# A minibinder for a TubC docking domain-containing protein

The target was a TubC N-terminal docking domain-containing protein from Comamonadaceae, or possibly one domain of it. Its site was mostly helical, mixing greasy side chains with acids and histidines.

Target sequence: MTPESILELLWAQGFTVCLVERYRLAVSPASTLQDSQRELLRANKAAIVAALREADSIIADLLKAAMLACDHHGDNPAAREAMCADCLATPPHLRADLLAHFKQTYRGQA

Starting binder: SEAEEEIEELIRRLPRSALERVLRAPSDRRFAELLFEALGLEADVISTESGEVFIVVVRTPDGGTRLVIFRNLSAAVRRALQ

Modelled complex:
Amino acid sequence: MTPESILELLWAQGFTVCLVERYRLAVSPASTLQDSQRELLRANKAAIVAALREADSIIADLLKAAMLACDHHGDNPAAREAMCADCLATPPHLRADLLAHFKQTYRGQA
Amino acid sequence: SEAEEEIEELIRRLPRSALERVLRAPSDRRFAELLFEALGLEADVISTESGEVFIVVVRTPDGGTRLVIFRNLSAAVRRALQ
């Protein structure tokens, strides 16, 4: 399984997986993780950490692309703040798809 | 999320017949497209490679662009029918 598909699976099951101190995985809620889910995370830890770091690395680009989308629509400051919050709340494994969408849809916006 | 809650409230206001029609869509992408069409919202539907998760970029009537992410969009519609 790819790290993105593991993150999607766990997110669909109600879990949030995040990176702590750039190298540790934190899962919420931890108390409801099953042994099979813990083993899946343990066995794939390095790949999941790398995927989460990549998702962090694109946040600035994602916010820039989202603001260009807001520019296209003439959004006011409150709407732009809301979009920033929405982008930051986007699960890590979905950020690349969202960035690609903004770039494709609002190509050439300055 | 706040945007997700707002969308769910709008879904609850749709006629039952419209919701039932949306639930009969032949694919998950078509489902999302029909839903937002029924809501009267201009929306871009983005699905993951698996097709089980939807990211929707919505232009709201108040002039904002919002991002709504559903773990399972059909479940949100079914909750509204209850």
């Amino acid at each position: 399984m790819t790290p993105e598909s593991i993150l999607e699976l766990l997110w669909a099951q109600g879990f949030t997986v995040c990176l702590v101190e750039r190298y540790r995985l934190a899962v919420s809620p931890a108390s409801t993780l099953q042994d099979s889910q813990r083993e899946l995370l343990r066995a794939n830890k390095a790949a999941i950490v790398a995927a989460l770091r990549e998702a962090d690395s694109i946040i600035a680009d994602l916010l820039k692309a989202a603001m260009l989308a807001c520019d296209h629509h003439g959004d006011n400051p409150a709407a732009r703040e809301a979009m920033c919050a929405d982008c930051l709340a986007t699960p890590p494994h979905l950020r690349a798809d969202l960035l690609a969408h903004f770039k494709q849809t609002y190509r050439g916006q300055a | 999320s706040e945007a997700e809650e707002e969308i769910e409230e709008l879904i609850r206001r749709l006629p039952r017949s419209a919701l039932e029609r949306v639930l009969r869509a032949p694919s998950d992408r078509r489902f999302a497209e029909l839903l937002f069409e029924a809501l009267g919202l201009e929306a871009d539907v983005i699905s993951t490679e698996s097709g089980e998760v939807f990211i929707v970029v919505v232009r709201t009537p108040d002039g904002g662009t919002r991002l709504v992410i559903f773990r399972n969009l059909s479940a949100a519609v079914r909750r509204a029918l209850q």

The 82-residue binder met this site with three strands. Strand 1 lay against the target's H101, strand 2 against its L94 and F102, and strand 3 ran from its D75 past D86 to W11. All structures and effects on binding here are computational predictions, presumably reasonable guesses, and none was measured. Every replacement was made in the binder, starting from the best design so far.

## The strands and the first helix

I46T underperformed the starting design in silico. Threonine still rested against the target's H101, as the larger, greasier isoleucine had, but the binder's D44 lost its hold on that histidine, and its I55 shifted from the target's L94 to D97 and L98. The cost may have come from this rearrangement.

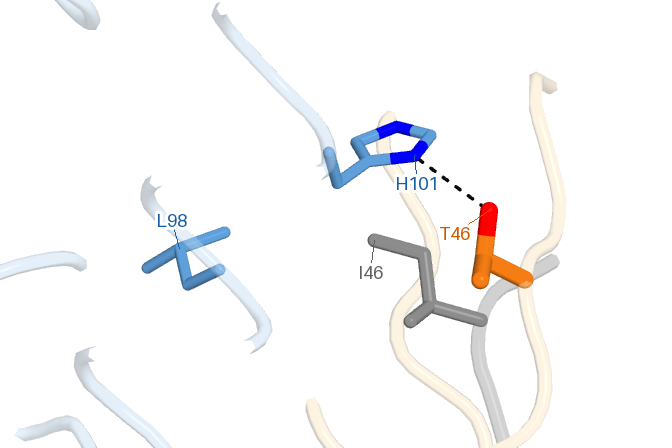
The binder's I46T near the target's L98 and H101, with the old side chain gray, the new one orange and target residues blue, as in all close-ups. Each close-up shows one of several predicted models, with close polar atoms joined by dashes; some don't hold up in repeat predictions, and the text doesn't count them.

R59I/L67G was expected to reduce affinity sharply, and the binder could not be placed reliably. R59 had lain against the target's H73, while L67 had touched its D86, C87 and L98 and made a backbone hydrogen bond to D86. Glycine removes that greasy side chain and tends to loosen a strand, though R59I may also have contributed.

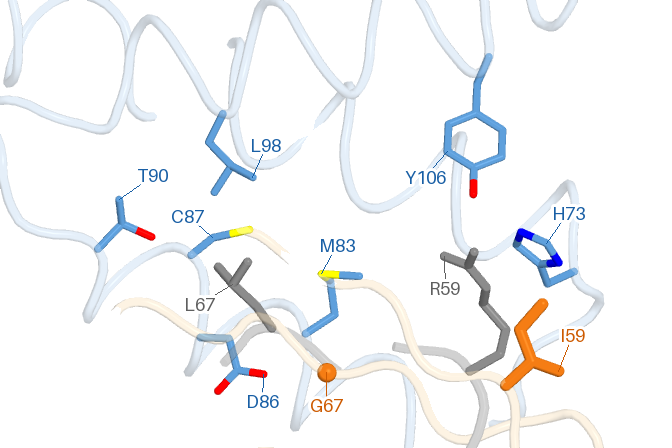
L67G and R59I with the target's H73, D86, C87 and L98.

I46T/I55L/V57L outperformed the start in silico and became the best design so far. T46 stayed against the target's H101. Position 55 traded the target's L94 for D97 and L98 and gained a backbone hydrogen bond to H101, while L57 reached H101 as well as F102. The binder's D44 now bonded to H101 through a backbone interaction and touched T105. Since I46T alone had hurt, one or both leucines probably supplied the gain, perhaps by fitting this helix more closely.

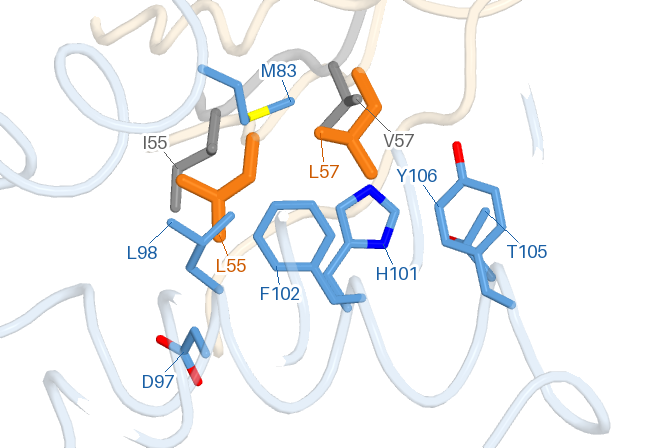
I55L and V57L beside the target's D97, L98, H101 and F102.

With E4R, the design was expected to be a stronger binder, and the replacement was carried forward. This position in the binder's first helix made no lasting contact with the target as either residue. The binder's T65 picked up the target's H73, but the contacts did not really explain the gain.

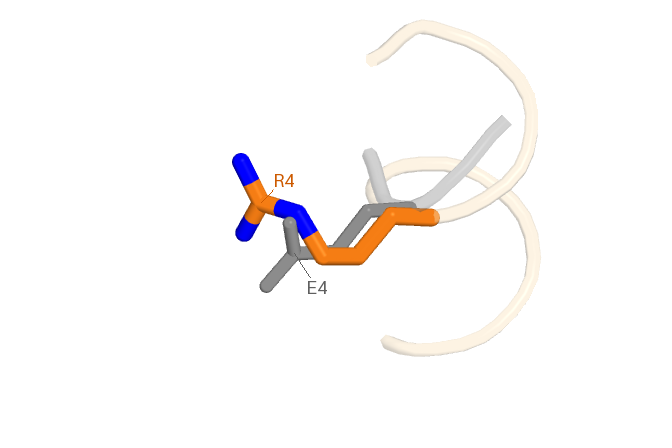
E4R in the binder, with no target residue close enough to be drawn.

L55H/G64A/R66S underperformed badly in silico, leaving no trustworthy complex. L55 had sat against the target's D97 and L98, G64 had grazed D75 and A79, and R66 had touched A82 and formed a salt bridge with D86. A polar ring beside L98 and the loss of a charge pair were both plausible costs, but could not be separated.

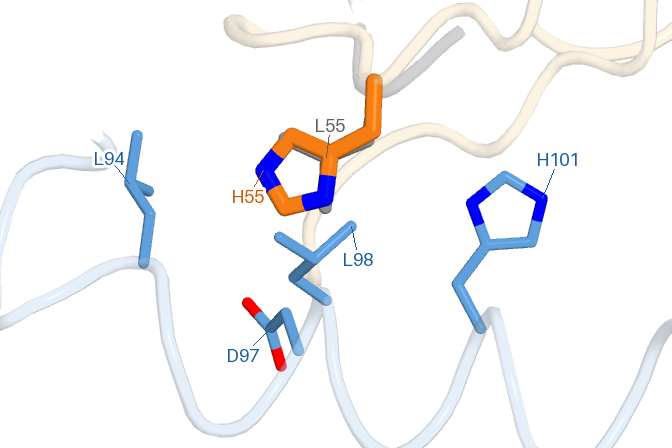
L55H among the target's L94, D97, L98 and H101.

## Around the target's W11 and E8

I69T/R71K was expected to reduce affinity. I69 had spanned the target's W11, T90 and L94, whereas the smaller, more polar threonine reached only W11. Lysine kept arginine's contact with W11 and its hydrogen bond to that residue's backbone, but lost A12. Thinner coverage of this largely nonpolar patch was the likely cause.

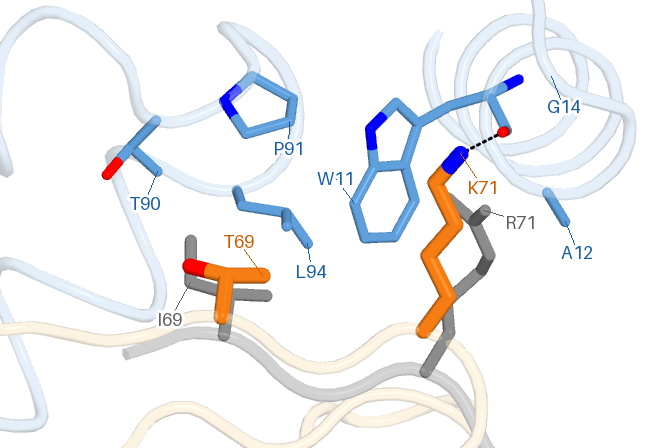
I69T and R71K with the target's W11, A12, T90 and L94.

S50K left the predicted affinity about the same and was not kept. In this binder loop, serine had hydrogen-bonded to the target's E8, and lysine bonded to its S5 instead, apparently an even exchange.

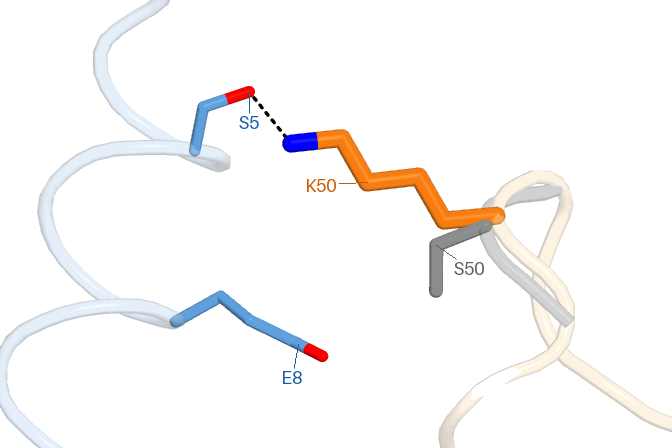
S50K near the target's S5 and E8.

A much weaker binder was expected from R71W. Arginine had lain along the target's W11 and A12, bonding to the W11 backbone. With tryptophan the binder adopted a different pose, and the new ring sat against the target's A89, T90, P91 and L94. The rigid, bulky indole may not have fitted where the flexible arginine had.

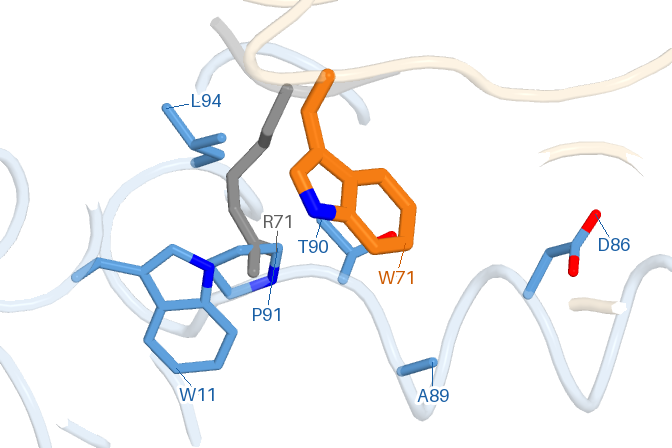
R71W with the target's W11, A89, T90, P91 and L94, the old binder laid onto the new pose.

## The face formed by the target's L98 and H101

D44E/L55F/L57K was expected to weaken binding greatly, and no dependable arrangement emerged. D44 and L55 had both made backbone hydrogen bonds to the target's H101, and L57 had covered H101 and F102. Lysine would bring a charge to that aromatic surface and phenylalanine would add bulk next to it, so there was more than one suspect.

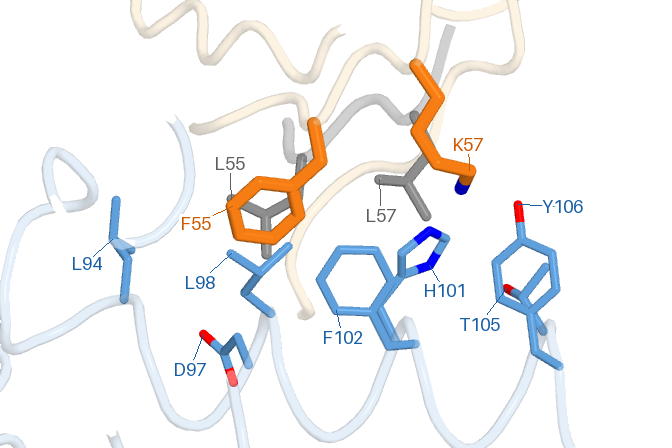
L57K and L55F facing the target's L98, H101 and F102.

On its own, L67K underperformed by a wide margin in silico, again without a credible pose. Leucine had nestled against the target's D86, C87 and L98. Although lysine might seem a partner for D86, this position probably needed a nonpolar side chain to cover C87 and L98, where burying a charge would be costly.

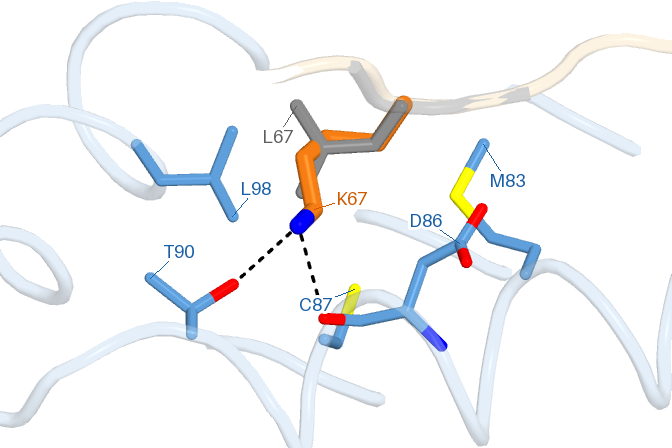
L67K beside the target's D86, C87 and L98.

V45T/L55V/R71Q was expected to be a far weaker binder. Position 45 lost its faint contact with the target's H101. The shorter V55 only brushed L98, giving up D97 and the backbone bond to H101, while Q71 kept its interactions with W11 but not A12. The binder's D44 and R59 also lost hydrogen bonds to the target's H101 and Y106, respectively. Most of the lost contacts lay around H101, making valine a likely, though unproven, culprit.

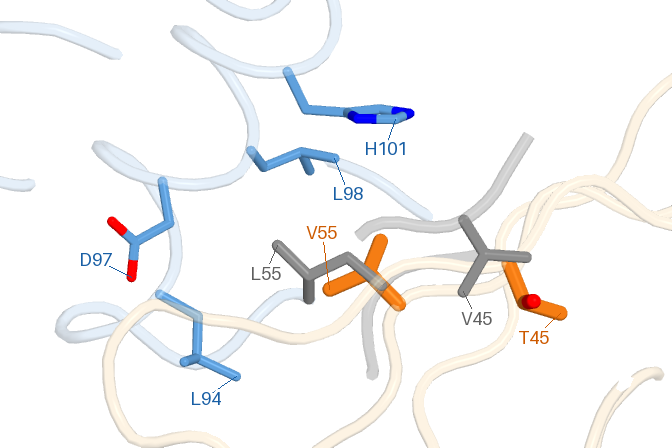
L55V and V45T near the target's D97, L98 and H101.

A steep drop in affinity was expected for D44A/L57P, whose placement on the target was uncertain. D44 had engaged the target's H101 and T105, and L57 its H101 and F102. Proline lacks the amide hydrogen used in strand pairing, so it may have disrupted the sheet itself, quite apart from the loss of the aspartate.

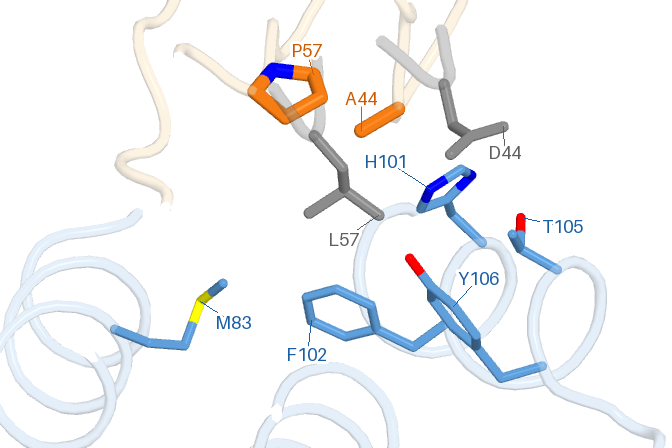
L57P and D44A with the target's H101, F102 and T105.

T46R/L57F fell far short of the best design so far in silico. Arginine still touched the target's H101, and phenylalanine added L98 to leucine's contacts with H101 and F102. However, the binder's D44 and L55 both lost their backbone bonds to H101, and D44 left T105. The larger side chains may have wedged the strands away from the helix.

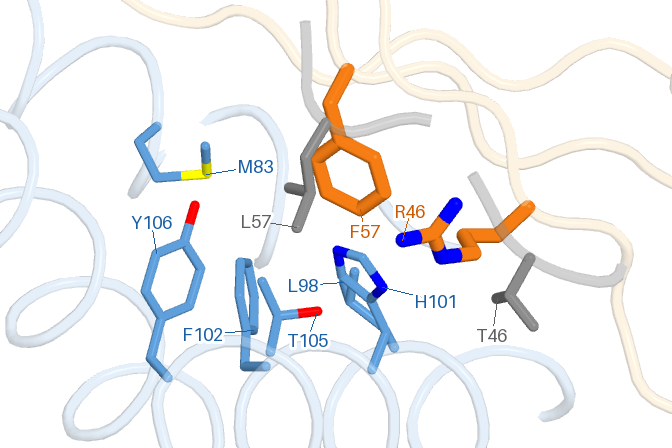
T46R and L57F against the target's L98, H101 and F102.

L55F alone was expected to reduce affinity substantially. The ring touched the target's L94 and H101 as well as D97 and L98, and the binder's L57 and L67 gained the target's Y106 and M83, respectively. Yet the backbone bonds from positions 44 and 55 to H101 disappeared, along with the binder's V53 contact with W11 and its R59 bond to Y106. The ring was probably too large to let the sheet seat as before.

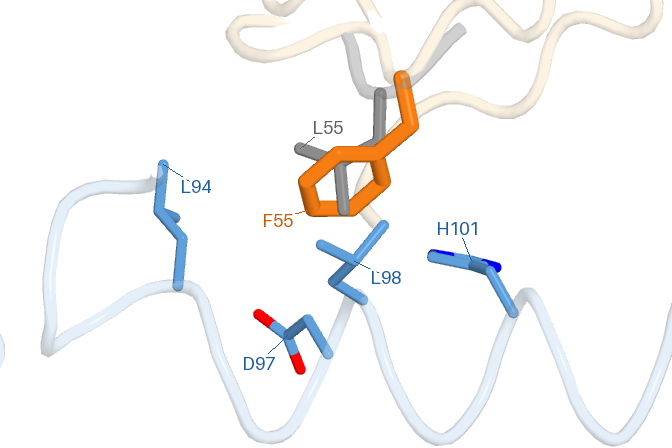
L55F among the target's L94, D97, L98 and H101.

## The rim and the outer strands

D44Q/S50F/R71A underperformed in silico. Glutamine preserved aspartate's contacts with the target's H101 and T105. F50 exchanged the hydrogen bond to the target's E8 for contact with its E4, E8, H93 and L94, while A71 kept only a touch on W11. The binder's R59 traded its bond to Y106 for a salt bridge with D75, and its E49 came close to the target's like-charged D97. That repulsion and the trimmed side chain at 71 may have outweighed the new contacts.

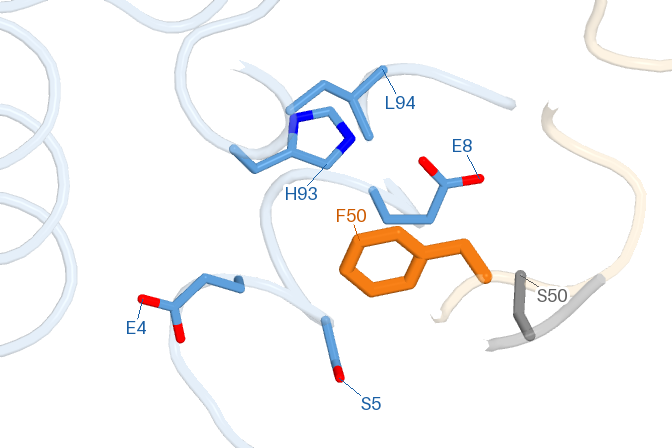
S50F near the target's E4, E8, H93 and L94.

R24A/V45T was expected to enhance affinity and became the best design so far. Position 24, in the binder's second helix, had no persistent target contact before or after, and position 45 only skimmed the target's H101 as either residue. The binder's R71 even lost its hydrogen bond to the W11 backbone. The contacts offered no explanation, and neither replacement could be credited alone.

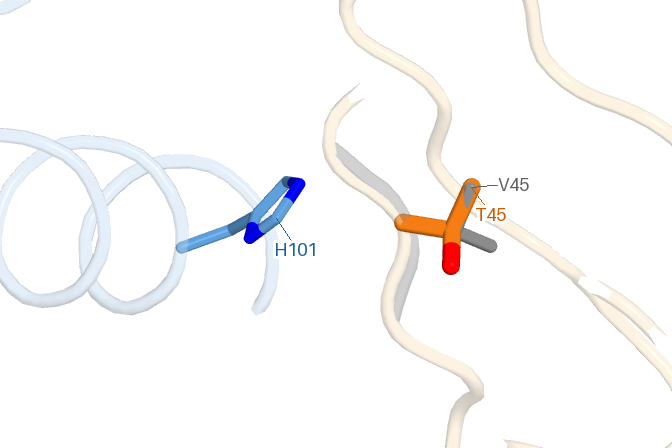
V45T beside the target's H101.

For D44T/T48Y/R66N, the expectation was a much weaker binder. T44 retained the contacts with the target's H101 and T105, and Y48 spread across its E8, H93, L94 and D97, where threonine had only grazed the last two. But N66 lost both A82 and the salt bridge with D86. The binder's L55, R59 and L67 also lost their hydrogen bonds to H101, H73 and D86, respectively. Either the missing charge pair or the bulky tyrosine could have unsettled the sheet.

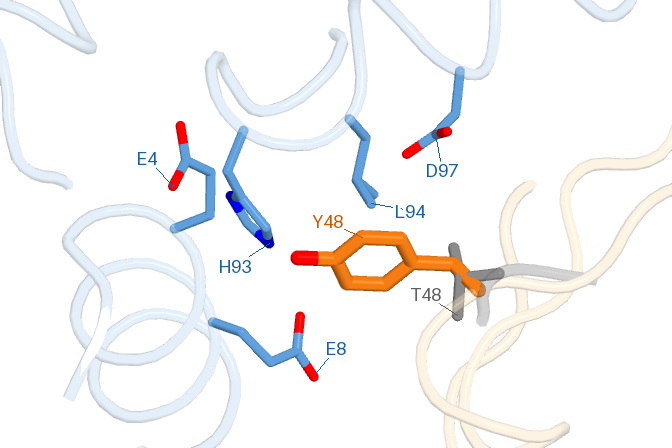
T48Y with the target's E8, H93, L94 and D97.

T45D/L67F/I69K underperformed heavily in silico, and its binding mode could not be established. T45 had been marginal to the target's H101, but L67 had covered its C87 and L98, and I69 its W11, T90 and L94. Extra bulk at the first patch and a charge at the second were both plausible causes.

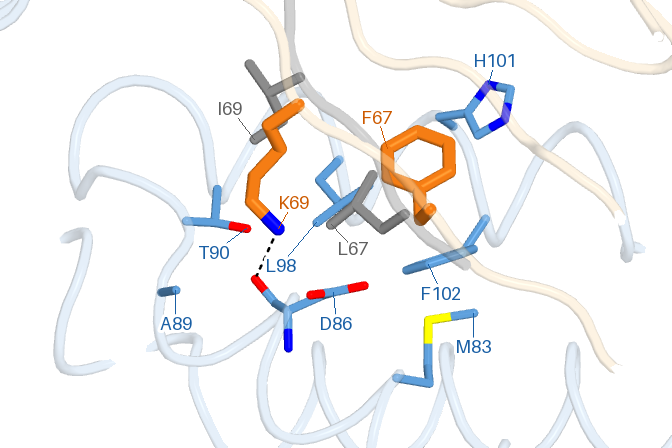
L67F and I69K near the target's M83, D86, T90 and L98.

## What the target wants from a binder

The best design overall carried E4R/R24A/V45T/I46T/I55L/V57L. It far outperformed the start in silico, and its interface was predicted with confidence.

Final binder: SEAREEIEELIRRLPRSALERVLAAPSDRRFAELLFEALGLEADTTSTESGEVFLVLVRTPDGGTRLVIFRNLSAAVRRALQ

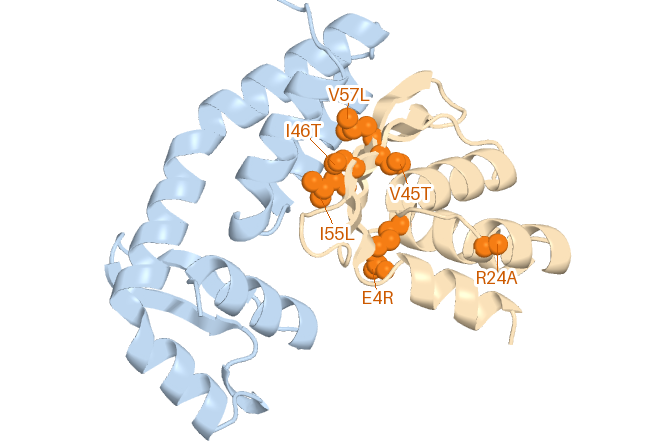
The whole final complex, with the target pale blue, the binder pale orange and side chains that differ from the start as orange spheres.

The predictions favored a sheet bearing medium-sized aliphatic side chains: binder L55 against the target's D97 and L98, L57 against H101 and F102, L67 against C87 and L98, and V53 and I69 against W11 and L94. The evidence was most direct at 55 and 67, where phenylalanine and lysine, respectively, were each very costly alone.

Around this core, the favored designs kept backbone hydrogen bonds from binder positions 44 and 55 to the target's H101, and from 67 to D86. They also retained binder R66 paired with D86, T65 bonded to D75 and R59 against H73, though these residues were not tested singly. Arginine at 71 suited the surface by W11 and A12 even without its hydrogen bond, while loop position 50 accepted serine or lysine.

The predictions argued against charges on the greasy patches, glycine or proline replacing core strand residues, and aromatic rings at 55 or 71. A larger side chain often touched more of the target while hydrogen bonds elsewhere were lost, so the safer choice was one that filled its space and let the strands stay seated.